Client: A methionine sits among the leucines and isoleucines of a mostly helical site on my target, a DUF721 domain-containing protein from Bacteroidota. My binder is a nanobody.

Target: MIEMENRDVPERKEKKISDVIQRVYNKYRITQKMDEIELVKVWEDIVGELISRHTSSISMKGKTLYVTFDQAPLKNEMFLQKELIIKAVNERMGEGFLKKIFIG

Starting nanobody: DVQLVESGGGLVNPGGSLRLSCAASGRPFRFLSFGWFRQAPGKEREFVVAIDTDGNTNDAVSLEGRFTISRDNAKNTVYLQINSLRPEDTAVYYCASGFFIRARGLLPPENLNYWGQGTLVTVSS

Modelled complex:
């Protein structure tokens, strides 16, 4: 039987320590470049490649995500979906990670 | 708002095929993700298949690949091809749309904002 599981299920030692690394990373802000790379990867995982390509800038300050887009129809759609975006980010990163989105 | 209208339902014989359509209007089609759900009499609504903005698809494993979703951005339409129809496929089929249809997993119905009225597929027994 071939399992088409694309969710990470390891929970113990090989749980990847991703949660621990993420907390340390966020707390110390080791580099601006690394913060930006991780944020872009998370964003693309959530919104997909097409929307990520049309995202002009993305950054995070505190618990507020700042994003801009290069097309007005996309900007308008994303504005209407702010609550779903927050929900999706927090499902991916943990509850309480993101509180607000600002779309410039 | 997005408005979704399904069509193509009807009565079919076991082993047959049917193609459902979902016409979408109201907002930019290419930035929306879509899914098909179904609800048989007396049962809870269940996920069938989804397609994201990049064209990636994800289907319910229990359906053994008999259900294929596609999208035509020029016609603002999503399709569901159902093959090898069985009596247990009898259900009302719903088109749904939302911002976040993750191709790697099933999306809960409560995360989808827009739903069509449904189209009935009956497979004779």
């Amino acid at each position: 039987m071939i399992e088409m599981e694309n969710r990470d299920v390891p929970e113990r030692k090989e749980k990847k320590i991703s949660d621990v690394i993420q907390r340390v990373y966020n707390k110390y802000r080791i580099t601006q470049k690394m913060d930006e790379i991780e944020l872009v990867k998370v964003w693309e995982d959530i919104v997909g490649e097409l929307i990520s390509r049309h995202t002009s800038s993305i950054s995070m300050k505190g618990k507020t995500l700042y994003v801009t887009f290069d097309q007005a129809p996309l900007k308008n759609e994303m504005f209407l979906q702010k609550e779903l975006i927050i929900k999706a980010v927090n499902e991916r990163m943990g509850e309480g990670f993101l509180k607000k989105i600002f779309i410039g | 708002d997005v408005q979704l209208v399904e069509s193509g339902g009807g009565l079919v014989n076991p082993g047959g095929s049917l193609r459902l359509s979902c016409a979408a209007s109201g907002r930019p089609f290419r930035f929306l993700s879509f899914g098909w759900f179904r609800q048989a009499p007396g049962k809870e609504r269940e996920f069938v298949v989804a397609i994201d903005t990049d064209g990636n698809t994800n289907d319910a494993v229990s359906l053994e690949g008999r259900f294929t979703i596609s999208r035509d951005n020029a016609k603002n339409t999503v399709y569901l091809q159902i093959n090898s129809l069985r009596p247990e496929d009898t259900a009302v089929y719903y088109c749904a749309s939302g911002f976040f249809i993750r191709a790697r997993g099933l999306l809960p119905p409560e995360n989808l904002n827009y739903w069509g009225q449904g189209t009935l597929v009956t497979v004779s027994s």

Consultant: The structures and binding outcomes here are all computed, not measured. Numbering runs sequentially along each chain, without an antibody scheme. Your methionine is Met78, which binder Phe99 in CDR3 contacts along with target Val47, Ile51, Gln81 and Ile85. CDR1 lies against target Leu50, Gln71, Pro73, Leu74 and Glu77, while CDR2 meets Glu49 and Leu50.

Client: What would you expect from a trial of Leu32Thr with Asp54Phe?

Consultant: Expect much weaker binding. Originally, Leu32 in CDR1 rests on target Glu77, and Asp54 in CDR2 hydrogen-bonds to the backbone of target Glu49 and Leu50, despite Glu49's like charge. The variant has no reliable placement. Phenylalanine cannot supply those hydrogen bonds, but either swap could be responsible.

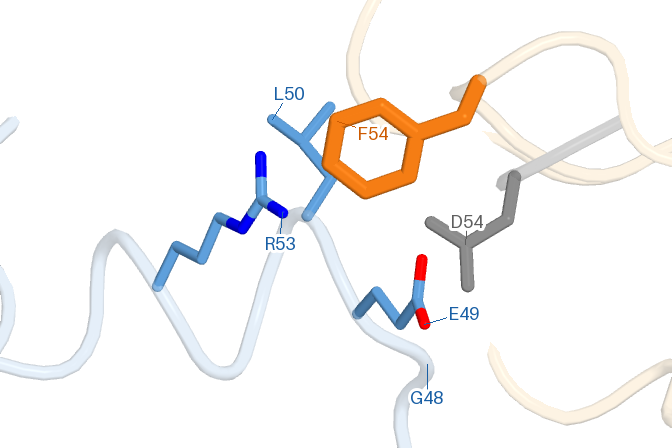
Asp54Phe beside target Glu49 and Leu50, with the old side chain gray, the new one orange and target residues blue. Only one of the repeated predictions is pictured each time, with dashes for its possible hydrogen bonds; only those that persist from model to model count as bonds in the text.

Client: Is the Arg102His variant a weaker or stronger partner?

Consultant: Apparently neither, by prediction. Arg102 in CDR3 has no consistent contact here, while histidine makes a backbone-to-backbone hydrogen bond with target Ile46. That bond brings no evident advantage, so the starting nanobody remains the working design.

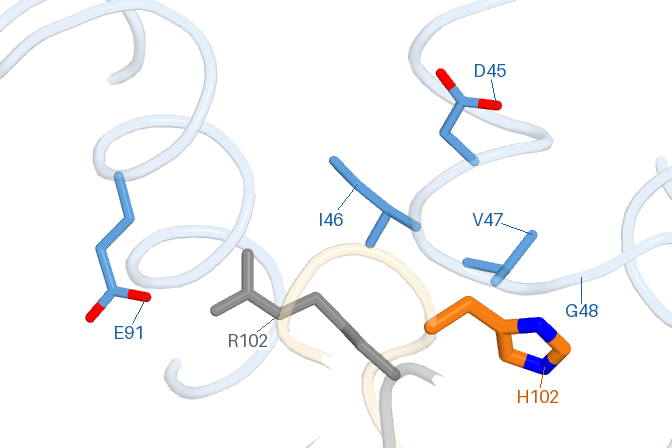
Arg102His near target Ile46, Val47 and Glu91.

Client: I need something at least as good as the working design. Does Phe31Ile with Phe99Trp clear that bar?

Consultant: No, it is predicted to fall far short. Phe31 in CDR1 covers target Leu50 and Leu74, and Phe99 occupies the patch around Met78. With one shrunk and the other enlarged, no dependable pose emerges. Both hydrophobic fits may suffer, though the effects cannot be separated.

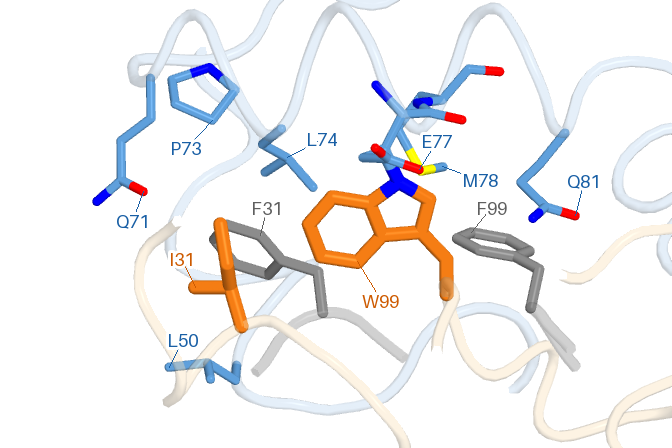
Phe31Ile and Phe99Trp with target Leu50, Leu74, Met78 and Gln81.

Client: Weaker or stronger: the binder with Arg104Ser?

Consultant: Neither, as modelled. This CDR3 position makes no lasting target contact with either side chain. A hydrogen bond appears between binder Asn113 and target Gln81, but the swap is not kept.

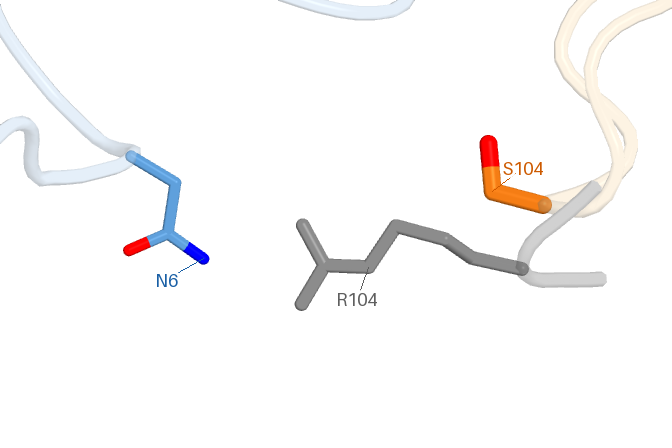
Arg104Ser with target Asn6.

Client: Is Phe99Arg a stronger binder than the working design?

Consultant: No, it is predicted to be far weaker. The phenyl ring lies among target Val47, Ile51, Met78 and Ile85, whereas the arginine variant cannot be placed with confidence. Burying a charge among those nonpolar side chains is probably too costly.

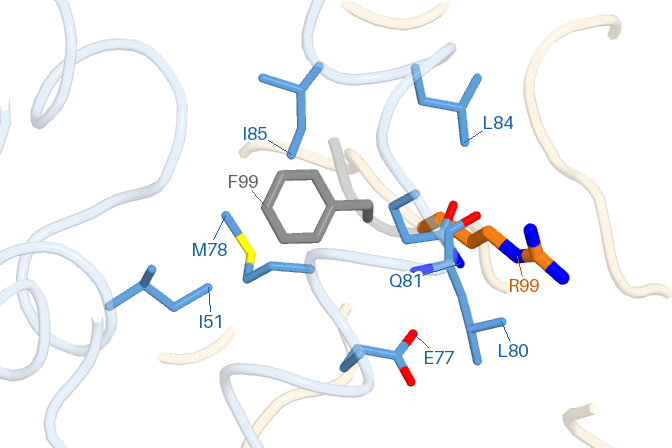
Phe99Arg laid onto the earlier design's pose, near target Ile51, Met78 and Gln81.

Client: Would Leu32Phe with Phe99His tighten or loosen the grip?

Consultant: Loosen it, the prediction says. Leu32's contact with target Glu77 and Phe99's hydrophobic contacts give way to an uncertain pose. Histidine may be too polar for the Met78 patch, though the added bulk at binder position 32 could also matter.

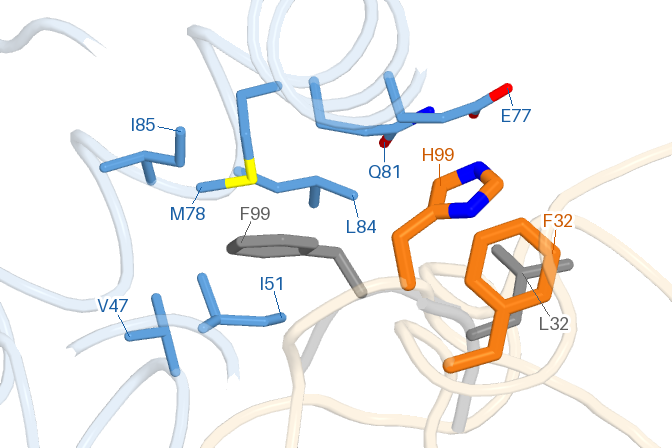
Leu32Phe and Phe99His with target Ile51, Glu77 and Met78.

Client: What would you expect from Phe31Val with Asn113Ile?

Consultant: Expect far weaker binding, most likely. Beforehand, Phe31 sits against target Leu50 and Leu74, while Asn113 in CDR3 only grazes target Gln81. Afterwards there is no trustworthy pose. Valine may be too short to span those leucines, but this trial does not isolate it.

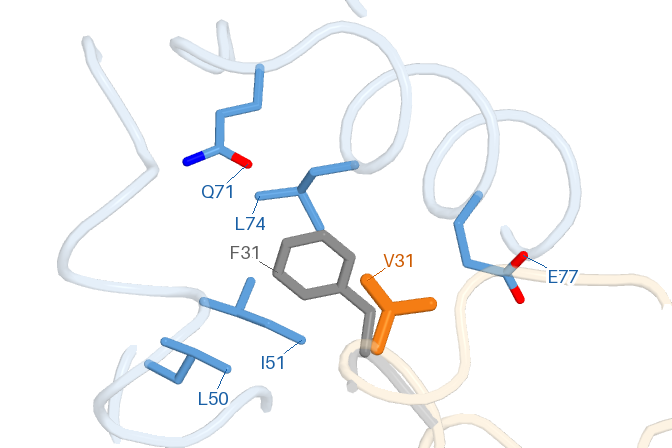
Phe31Val laid onto the earlier design's pose, near target Leu50, Ile51 and Leu74.

Client: Is the Pro28Ala variant a weaker or stronger partner?

Consultant: Stronger, it appears from the prediction, and it becomes the working design. Pro28 in CDR1 rests on target Pro73; alanine just brushes Pro73 and Glu77. Binder Arg27 trades its salt bridge with Glu77 for contact with Pro73, and binder Tyr114 now lies against Glu77 and hydrogen-bonds to it. Removing proline's rigid ring may let these neighbours resettle.

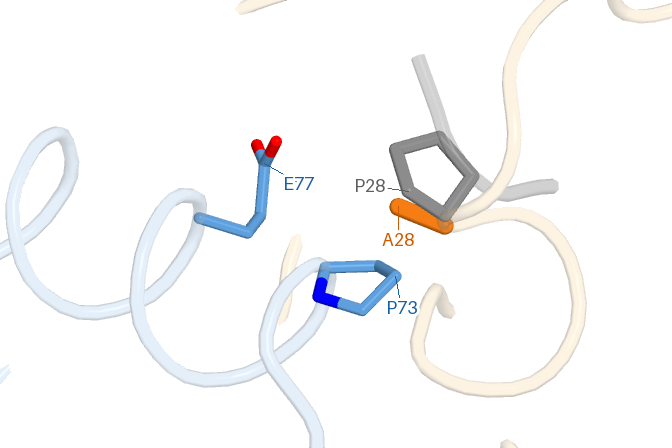
Pro28Ala beside target Pro73 and Glu77.

Client: Does Arg27His with Phe31Gln at least match that design?

Consultant: No, its computed binding falls well short. In the working design, Arg27 contacts target Pro73, and Phe31 reaches target Leu50, Ile51, His54, Gln71 and Leu74. The variant finds no convincing placement. Polar glutamine plausibly suits that largely greasy surface poorly, although Arg27His may contribute.

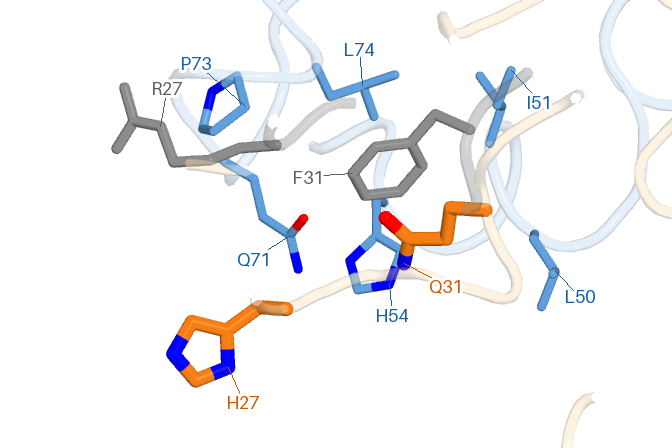
Arg27His and Phe31Gln with target Leu50, His54, Pro73 and Leu74.

Client: Weaker or stronger: Arg30Ile together with Thr53Ala?

Consultant: Stronger, as modelled, and both are carried forward. Arg30 in CDR1 and Thr53 in CDR2 each press on target Leu50, which their replacements only skim. Binder Ala28 settles against target Glu77. Smaller side chains might ease the seating, but the contacts do not clearly explain the gain.

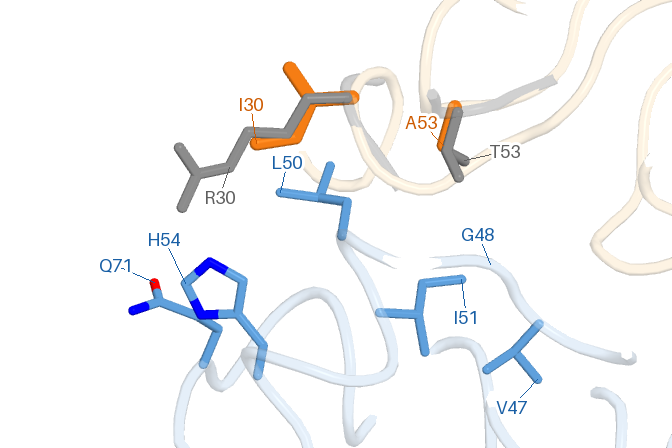
Arg30Ile and Thr53Ala around target Leu50, Ile51 and His54.

Client: Is Phe100Ser stronger than the working design?

Consultant: No, weaker by prediction. Phe100 in CDR3 covers target Ile46, Leu84, Ile85 and Ala88, while serine scarcely reaches Ile46 and Val47. Binder Ile101 picks up Ala88, but binder Asn111 loses its hydrogen bond to target Lys87. A small polar side chain probably leaves this hydrophobic patch poorly covered.

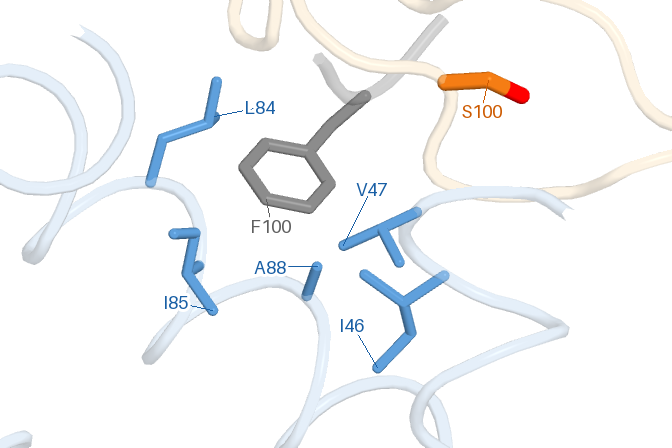
Phe100Ser with target Ile46, Leu84, Ile85 and Ala88.

Client: Would Leu112Tyr tighten or loosen the grip?

Consultant: It is expected to loosen it. Neither residue at this CDR3 position holds a target contact, so the effect is presumably indirect. Binder Ile30 gains contact with target Leu50, but binder Ala28 and Leu32 lose their packing against target Glu77, as does Phe100 against target Ala88.

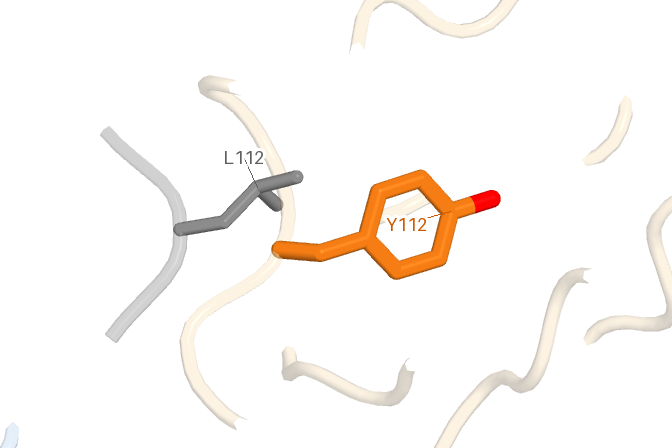
Leu112Tyr, with no target residue close enough to draw.

Client: What would you expect if Phe99Ile were applied?

Consultant: Expect stronger binding, probably, so it joins the working design. Isoleucine keeps the ring's contacts with target Ile51, Glu77, Met78 and Gln81, giving up Leu74. The pose shifts: binder Ile30 gains target Leu50, Phe100 loses target Leu84 and Ile85, and Asn111 loses its bond to target Lys87. A compact, branched hydrophobe may fit better, though the contacts alone do not show why.

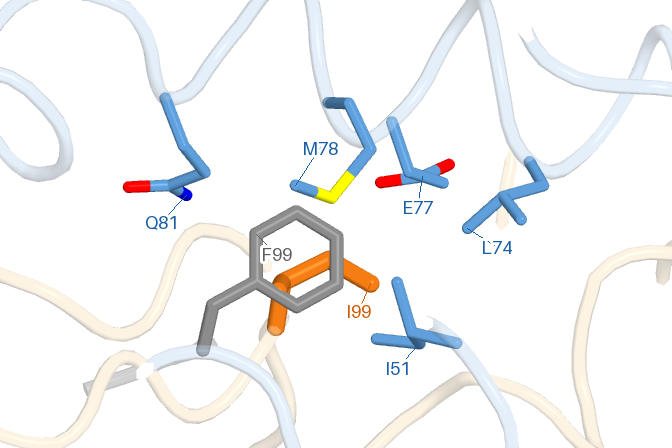
Phe99Ile among target Ile51, Leu74, Glu77, Met78 and Gln81.

Client: Does Gly98Val with Asn113Leu make a weaker or stronger partner?

Consultant: Stronger, it appears in the model, and both CDR3 swaps stay. Valine lightly touches target Gln81 and Leu84, where glycine has no stable contact. Leucine replaces asparagine's hydrogen bond to Gln81 with packing. Binder Ile99 gains a backbone hydrogen bond to Gln81, and Phe100 recovers Leu84 and Ile85. Binder Ile30, Ile99 and Asn111 lose packing against target Leu50, Glu77 and Leu84, respectively. Together the swaps may seat CDR3 better along the helix.

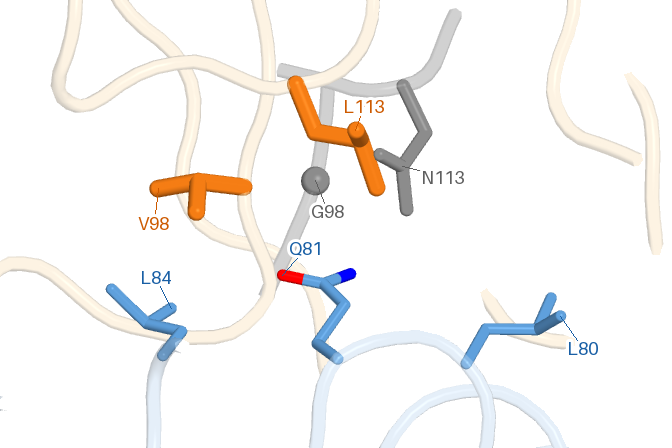
Gly98Val and Asn113Leu beside target Leu80, Gln81 and Leu84.

Client: With that design as the bar, does Ile30Phe with Tyr114Leu clear it?

Consultant: No, predicted binding falls short. Phe30 meets target Leu50 more fully than isoleucine does, but Leu114 in CDR3 loses tyrosine's packing and hydrogen bond with target Glu77. The pose moves, bringing binder Pro108, Pro109 and Leu112 onto the target while Arg102 leaves target Leu84 and Leu113 leaves target Gln81. Losing the tyrosine may outweigh the gains, though neither swap is tested alone.

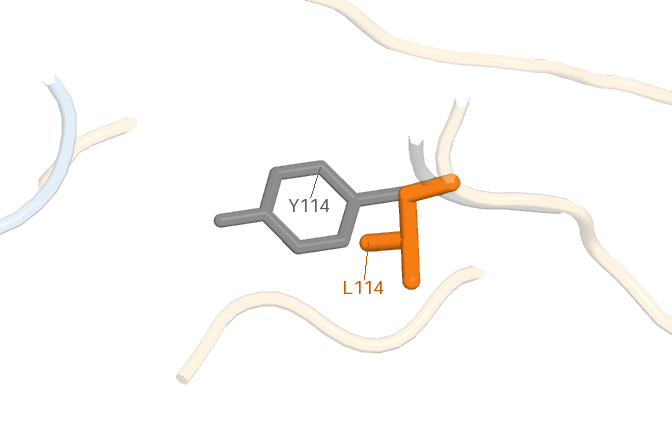
Tyr114Leu, with the old binder laid onto the new pose and no target residue close enough to draw.

Client: Weaker or stronger: Ile99Met with Tyr114Leu?

Consultant: Much weaker, as computed. Methionine retains isoleucine's contacts and adds target Leu74 and Glu77, yet Leu114 again makes none of tyrosine's. Binder Pro108 again gains Leu84, while Arg102 loses it and Leu113 loses Gln81. The repetition points toward Tyr114Leu, although methionine's flexibility may carry its own cost.

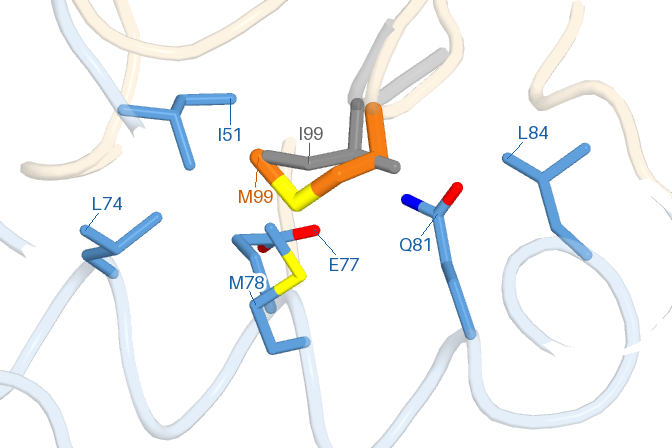
Ile99Met among target Ile51, Leu74, Glu77, Met78 and Gln81.

Client: Which design comes out best overall?

Consultant: The one carrying Pro28Ala, Arg30Ile, Thr53Ala, Gly98Val, Phe99Ile and Asn113Leu. Its interface is confidently modelled, and its predicted binding is far better than the starting nanobody's.

Its sequence: DVQLVESGGGLVNPGGSLRLSCAASGRAFIFLSFGWFRQAPGKEREFVVAIDADGNTNDAVSLEGRFTISRDNAKNTVYLQINSLRPEDTAVYYCASVIFIRARGLLPPENLLYWGQGTLVTVSS

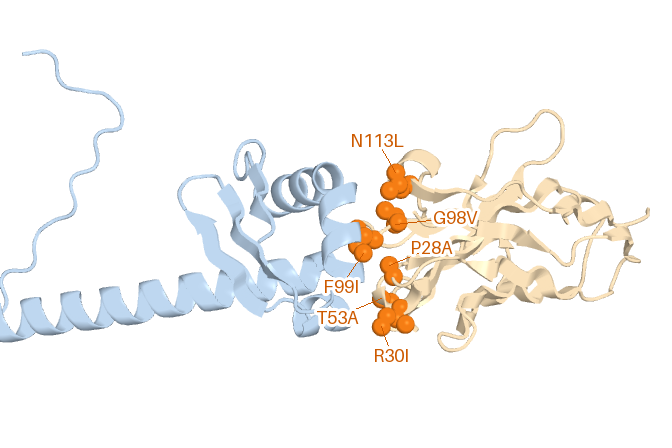
The whole final complex, with the target pale blue, the binder pale orange and side chains that differ from the start as orange spheres.

Client: What does this target want from a binder?

Consultant: The predictions favor hydrophobic side chains on neighbouring patches: binder Phe31 over target Leu50, His54 and Leu74, Ile99 against target Ile51, Met78 and Gln81, and Phe100 across target Ile46, Val47, Leu84, Ile85 and Ala88. Around them, the favored design has polar links from Tyr114 to target Glu77, from Asp54 to the target backbone at Glu49 and Leu50, and from Arg102 to target Glu91, though histidine at 102 does equally well in the starting design.

They also favor alanine over proline at binder position 28, Ile30 paired with Ala53, and Val98 paired with Leu113. They argue against arginine at 99, serine at 100 and tyrosine at 112. Every variant replacing Phe31, Leu32, Asp54 or Tyr114 is also predicted to bind more weakly, but always alongside another swap, so keeping them is prudent even though their individual worth is unproven.